# Fitting an antibody Fv to a bacterial clan AA aspartic protease

The site on this bacterial clan AA aspartic protease posed a mixed chemical problem. It consisted largely of β-strands and neighbouring loops, with acidic, hydroxyl-bearing and hydrophobic side chains close together. An antibody Fv had to cover the nonpolar surface while compensating the polar groups for any water it displaced.

Target sequence: MMEGVVNARLEPVITVSLLGSAGQTEEVDAVVDTGFNGFLTLPPMLVADLGLPVVGDGKAVLADGSEAVFDLYSVTVLWDGQPRAVETGAVGGDPLVGMALMEGHDLSIQVRDGGRVLIQAGE

Starting Fv: VH: QVQLVQSGAEVKKPGASVKVSCKASGYNIAERFMHWVRQAPGQGLEWMGRILPFLGITKYAPRLQDRVTMTRDTSTSTVYMELSSLRSEDTAVYYCARLRLRAITGGDVWGQGTTVTVSS VL: DVVMTQSPLSLPVTLGQPASISCKSSQSVVDDDGYNFLNWFQQRPGQSPRRLIYKASERVSGVPDRFSGSGSGTDFTLKISRVEAEDVGVYYCMQHMHDPPTFGQGTRLEIK

Predicted structure:
């Protein structure tokens, strides 16, 4: 079971610990984004600081309807008590936790400043 | 409620070692960094290092890295900071703290501090 | 190491008056997204430090709105709009963009 909090901007936030390929560690707040179907996004500086290897590419549809190809990196997340290797994009702004990372979990959000965010394993 | 409770004051001679404990309650210490910060008398704060208790992965301030060791015992919710080859300038209050340095929301938690005095 | 320089180091203030503390870093602590890796901490007499401000300008929950932070890159300011007796203590800026994280020397706020 994982817990987080809704911030003053009404964003559901959880804290995750990240491990790089050579033992680098970082701790970040990430916004839970149900509109994002991937695993994780991290700022490019954090991807570099963690020494993350490129493991593939992905595609996104941009605001003008066109497609962009971007690199995917491998990062280990401490998720629900277990280390879990996942793919992440290098995207500016706040780190995002997507639906793919939460697969098999129930998400509950008390949508108010200081409200509880709860992510629990489902059946 | 989250609390960090540190071990009691220590008096040491130069050349000895000191090991300070920090016991946590109210959260799972395994998945969150624990930091150590010290404060010499009348001086400012100095970051010493951090540990991620789940895997015992540490990062130390370069000035201290050859003398400091941070360990944990997750079964007792306790982290430890050991400083060896003590010098008089190591006289300080030593704090453990759960600092969320990239945190957007939430608060930090600090231990009450442990006074270490190094004198001949 | 990134040097954080605070001024003034001693700040006597009359109750109810404003206070302002400057912090300058020897290297930029802002990233390409405009994120400032700059915190402000308060340490009341005999107590552990507590964080007041993160991201240079964001108030930690429960911190009174008379505290405000501003600045970006290398120059930062903490302001207290009306100093109260409980505000006595030492204030530290801290950067965490560059390893190791480093603190300023502290500014001692006192009531005249």

All structures were computed, and every change in binding is a prediction rather than a measurement. Each mutant was made from the incumbent, the best design up to that point, and compared with it. Binder residues are labelled heavy or light, and numbering runs sequentially along each chain rather than following an antibody scheme.

## 1. Light D33T

Light D33T made the modelled interaction much weaker, and the starting design remained the incumbent. In CDR-L1, the aspartate had only grazed target loop residues G92 and G93. The mutant could not be placed on the target with confidence, and such marginal contacts did not explain so large a loss.

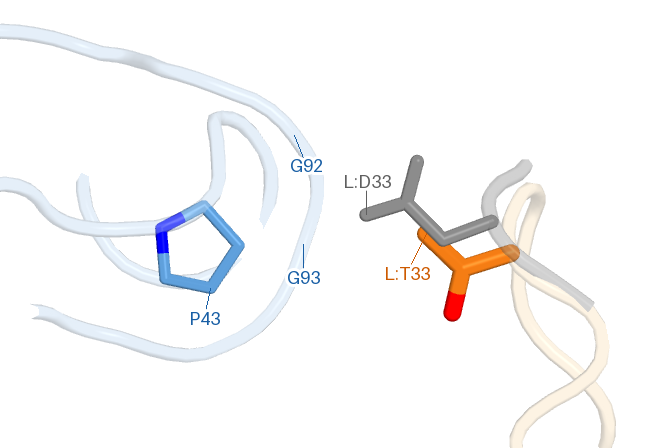
Light D33T is shown with the old side chain in gray, the new one in orange, and target P43, G92 and G93 in blue. Here and below, any dashes link polar atoms that lie close in one sampled model; the text goes by what most predictions agree on, which may be fewer bonds.

## 2. Heavy R50L

The modelled interaction weakened sharply with heavy R50L, which was dropped. This CDR-H2 arginine had hydrogen-bonded to both the backbone and the side chain of target T25, a strand residue. No reliable pose emerged for the mutant, but a leucine side chain cannot donate hydrogen bonds, so losing this polar attachment was a likely cause.

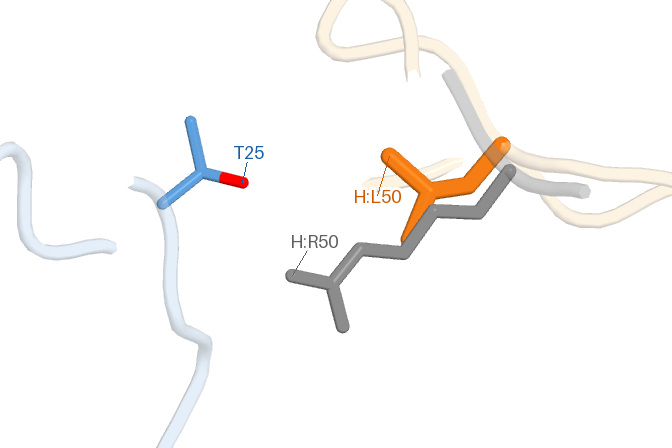
Heavy R50L is shown beside target T25.

## 3. Heavy I57L

Heavy I57L gave a weaker modelled interaction and was not kept. The isoleucine, also in CDR-H2, had rested against target T25, whereas the mutant's placement was uncertain. Leucine has the same size and similar hydrophobicity but branches one carbon farther from the backbone, which suggested that shape mattered here.

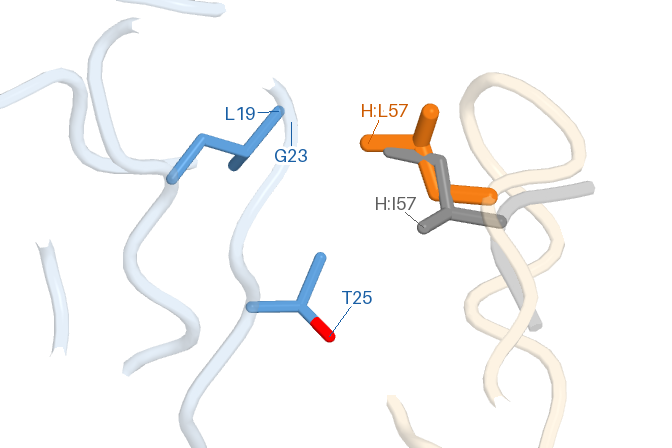
Heavy I57L is shown with target L19, G23 and T25.

## 4. Light D31V

With light D31V, the computed interaction became much weaker, and the incumbent stood. The CDR-L1 aspartate had lain against M45 in a target helix. Valine might seem a natural partner for methionine, yet the mutant had no dependable bound arrangement. The aspartate may have supported the loop's conformation, though its contact alone did not account for the result.

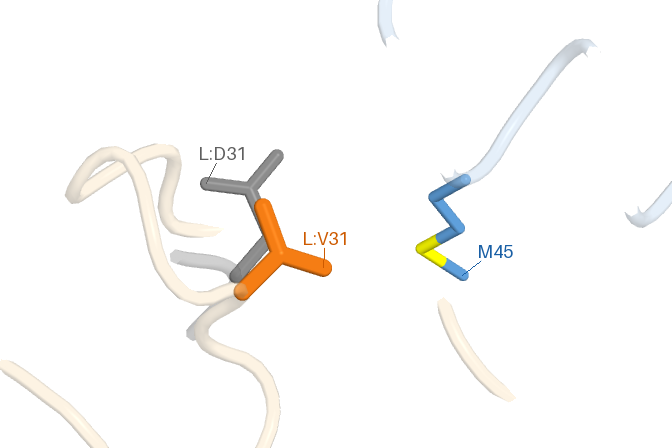
Light D31V is shown next to target M45.

## 5. Heavy I104N

Heavy I104N greatly weakened the modelled interaction and was discarded. This CDR-H3 residue had used its backbone to hydrogen-bond to target D29. Asparagine retains those backbone atoms, but the mutant's pose was unresolved. The branched hydrocarbon side chain may have helped seat the loop in a way that a polar amide could not.

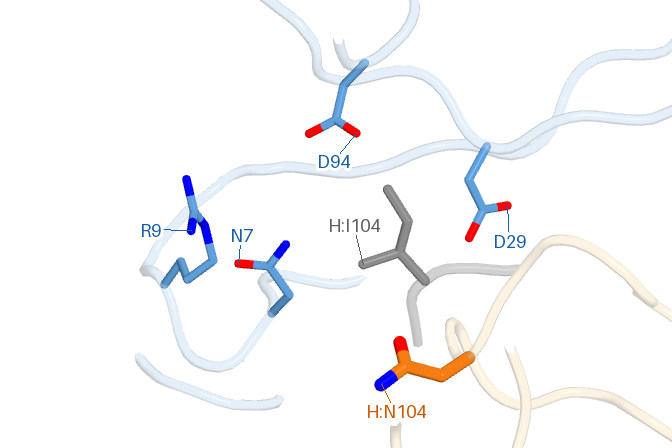
Heavy I104N is shown among target N7, R9, D29 and D94.

## 6. Light D33L

A much weaker modelled interaction followed light D33L, so the aspartate stayed. Its contact with target G92 and G93 had been faint, and the leucine mutant yielded no trustworthy complex. Both a small polar residue and a larger hydrophobic one had now fared badly here, pointing to the lost carboxylate as a possible common cause.

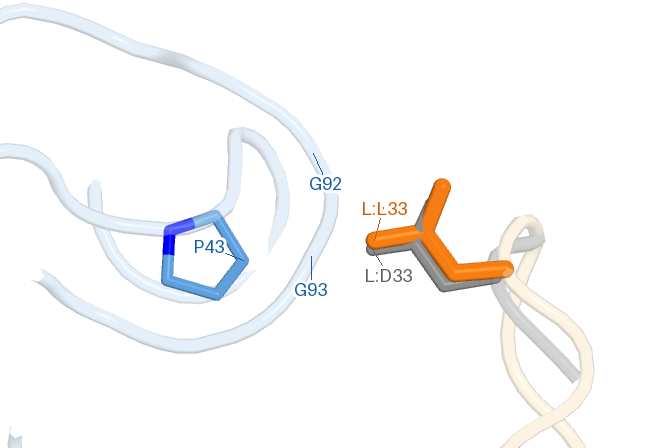
Light D33L is laid onto the earlier design's pose, with target P43, G92 and G93.

## 7. Heavy L55F

Heavy L55F strengthened the modelled interaction, and this mutant became the incumbent. The CDR-H2 leucine had touched target L19. Phenylalanine preserved that contact and also reached target L78. Its broad ring probably covered more of the hydrophobic patch formed by these strand leucines, without adding any polar group that needed a partner.

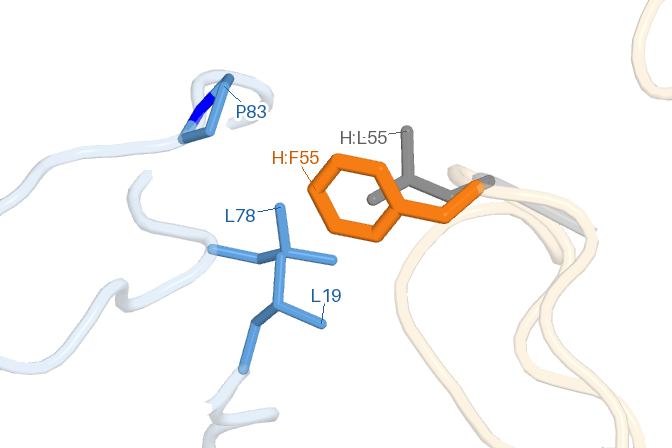
Heavy L55F is shown with target L19, L78 and P83.

## 8. Heavy F33N

The modelled interaction got weaker with heavy F33N, which was set aside. In CDR-H1, the phenylalanine had lain across target T25, E26 and E27, while its backbone hydrogen-bonded to target E27. Asparagine kept only the backbone bond.

Elsewhere, heavy R32 gained contact with target E27 and heavy I57 with target L19 and G23, while heavy L52 lost contact with target S17. These shifts apparently did not compensate for the ring. Even polar residues offer carbon surface on which an aromatic side chain can rest.

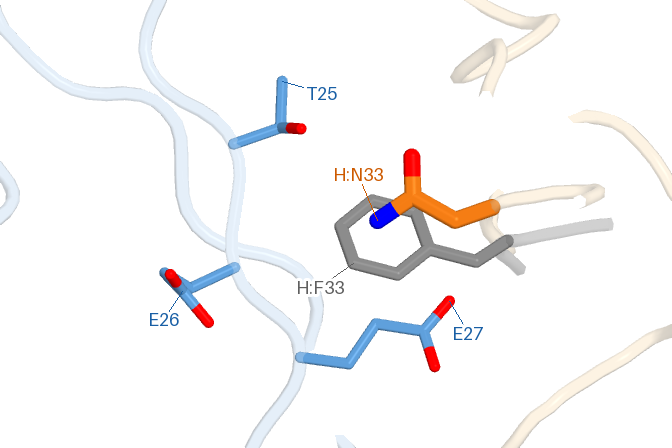
Heavy F33N is shown along target T25, E26 and E27.

## 9. Heavy R32E

The charge reversal heavy R32E weakened the predicted interaction and was not carried forward. The CDR-H1 arginine had leaned on target T15 and hydrogen-bonded to its backbone. Glutamate gave up those contacts and put a negative charge near target E27. Repulsion and the lost attachment probably both contributed, outweighing a new contact between heavy R102 and target E27.

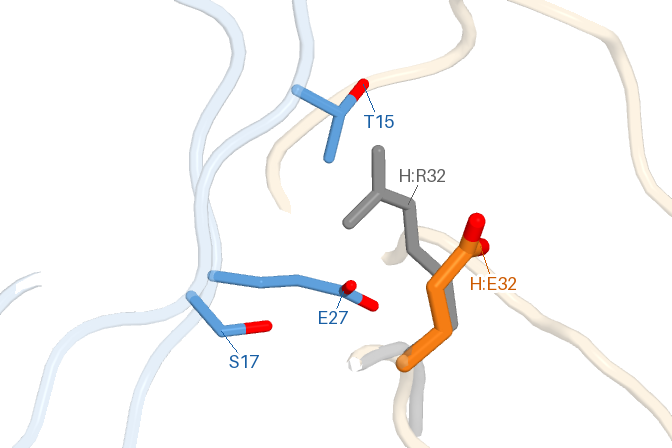
Heavy R32E is shown with target T15, S17 and E27.

## 10. Heavy F55Q

Heavy F55Q left the modelled interaction far weaker, and the incumbent kept its phenylalanine. The ring had spanned target L19 and L78, while the glutamine mutant could not be positioned reliably. A polar amide is costly to bury against leucines. The order at this position, phenylalanine over leucine over glutamine, was consistent with a need for hydrophobic coverage.

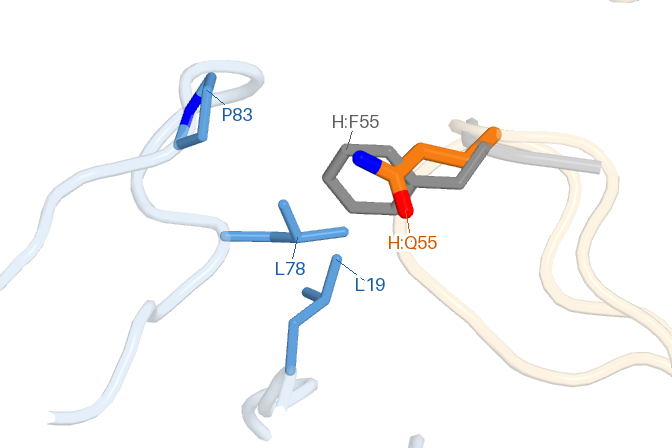
Heavy F55Q is shown with target L19, L78 and P83.

## 11. Heavy A103T

The modelled interaction grew stronger with heavy A103T, which joined heavy L55F in the incumbent. The CDR-H3 alanine had scarcely reached target D29, whereas threonine, with its added hydroxyl, hydrogen-bonded to it.

Neighbouring residues also engaged. Heavy R100 gained a salt bridge with target D29, heavy R102 formed a backbone-to-backbone hydrogen bond with the same residue, and the backbone of heavy I104 bonded to target N7. The benefit may therefore have come from better seating of the whole loop as well as from the threonine's own bond.

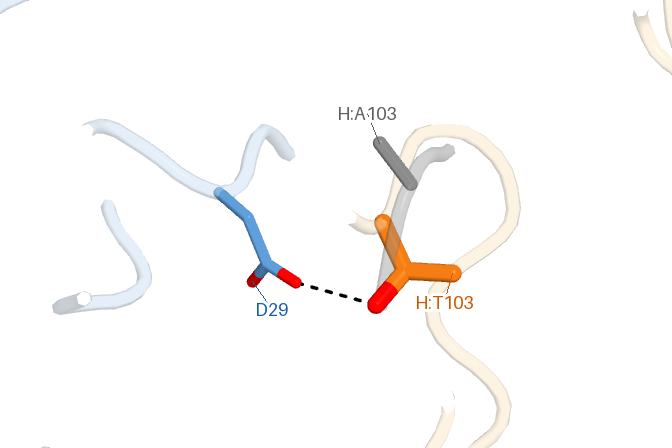
Heavy A103T is shown beside target D29.

## 12. Heavy F54Y

Heavy F54Y left the modelled interaction essentially unchanged and was not adopted. Either ring at this CDR-H2 position sat against target L78 and P83, although the mutant lost a hydrogen bond from heavy R50 to target T25. The shared aromatic surface seemed to do the work, with no net benefit from the hydroxyl.

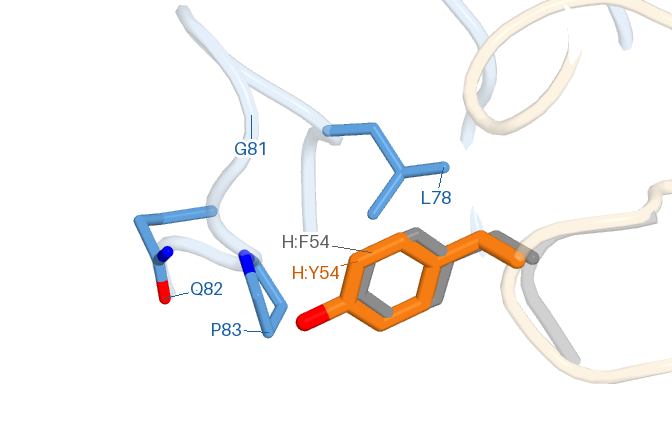
Heavy F54Y is shown with target L78, G81, Q82 and P83.

## 13. Light D33E

With light D33E, the predicted interaction held about steady, so the incumbent was retained. Aspartate had brushed target P43, P44, G92 and G93, and the longer glutamate settled against target G92.

Although tested in a later background than threonine and leucine, glutamate supported the inference that negative charge mattered here more than exact length. The contacts showed no positive partner on the target, leaving the reason for that preference open.

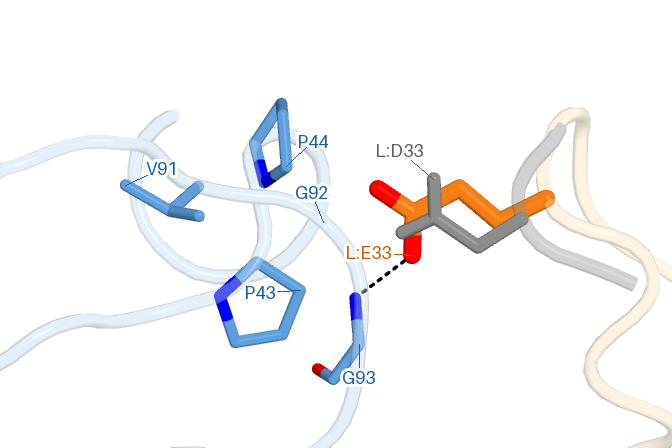
Light D33E is shown with target P43, P44, V91, G92 and G93.

## 14. Heavy R100V

Heavy R100V made the modelled interaction much stronger and was added to the incumbent. The CDR-H3 arginine had touched and hydrogen-bonded to target T15 and formed a salt bridge with target D29. Valine gave up the polar bonds and nestled against target T15, E27, V28 and D29. Elsewhere, heavy E31 lost contact with target L78, and heavy T105 lost a hydrogen bond to target D29.

A compact, β-branched side chain probably fitted the strand surface well enough to outweigh these losses. Arginine is costly to immobilize and strip of water, and its salt bridge may not have repaid that cost.

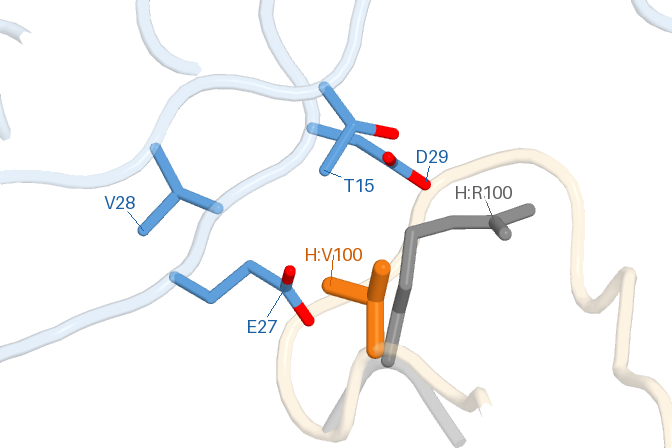
Heavy R100V is shown with target T15, E27, V28 and D29.

## 15. Heavy V100H

The modelled interaction became far weaker with heavy V100H, and valine was retained. Histidine still touched target T15 but lost the valine's contacts with target E27, V28 and D29. Like arginine, it is larger and more polar than valine, and it apparently could not lie as closely along the strand.

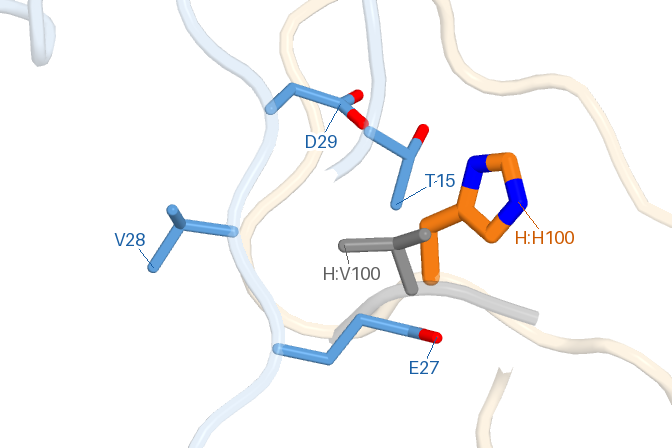
Heavy V100H is shown with target T15, E27, V28 and D29.

## The final design

The best design of the series carried heavy L55F/R100V/A103T with an unchanged light chain. Its modelled interaction was much stronger than that of the starting Fv, and its interface was predicted with confidence.

Final Fv: VH: QVQLVQSGAEVKKPGASVKVSCKASGYNIAERFMHWVRQAPGQGLEWMGRILPFFGITKYAPRLQDRVTMTRDTSTSTVYMELSSLRSEDTAVYYCARLVLRTITGGDVWGQGTTVTVSS VL: DVVMTQSPLSLPVTLGQPASISCKSSQSVVDDDGYNFLNWFQQRPGQSPRRLIYKASERVSGVPDRFSGSGSGTDFTLKISRVEAEDVGVYYCMQHMHDPPTFGQGTRLEIK

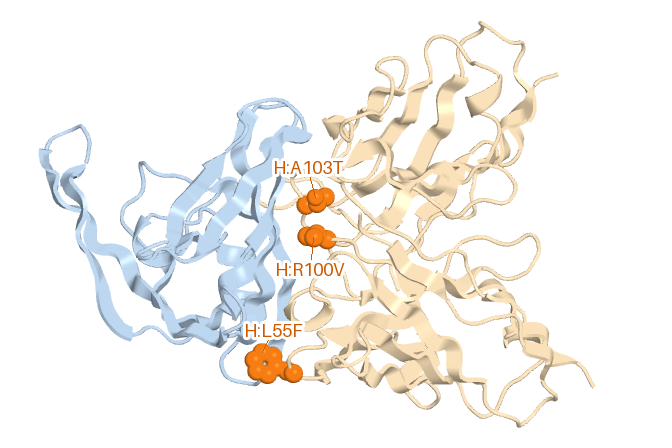
The whole final complex is shown with the target in pale blue, the binder in pale orange, and the side chains of heavy L55F/R100V/A103T as orange spheres.

## What this target wants from a binder

The predictions favored a CDR-H3 fitted closely to the strand around target D29, with compact valine at heavy 100 and a small hydrogen-bond donor, threonine, at heavy 103. The backbones of heavy R102, I104 and T105 also bonded to target D29. Heavy I104 lay against target V13, D29 and D94 in the final model, consistent with the preference for isoleucine over asparagine there.

Aromatic rings were favored over the hydrophobic patch of target L19, L78 and P83: phenylalanine at heavy 55, and phenylalanine or tyrosine at heavy 54. Along target T25 to E27, the models preferred the ring of heavy F33, the shape of heavy I57, the hydrogen bonds of heavy R50, and heavy R32, which ended in a salt bridge with target E27.

In the light chain, the predictions favored aspartate at light 31 and either acidic residue at light 33, for reasons the contacts left unclear. Light F37 and M97 covered target M45, while light K55 and E58 formed salt bridges with target D94 and R9 respectively, though none of these positions was varied.

The changes to avoid, on these predictions, were polar amides in place of hydrophobic interface residues, a negative charge beside target E27, removal of heavy R50 or the tested CDR-L1 carboxylates, and large polar side chains at heavy 100. At that position, close fit appeared to be worth more than pairing charges with the acidic target.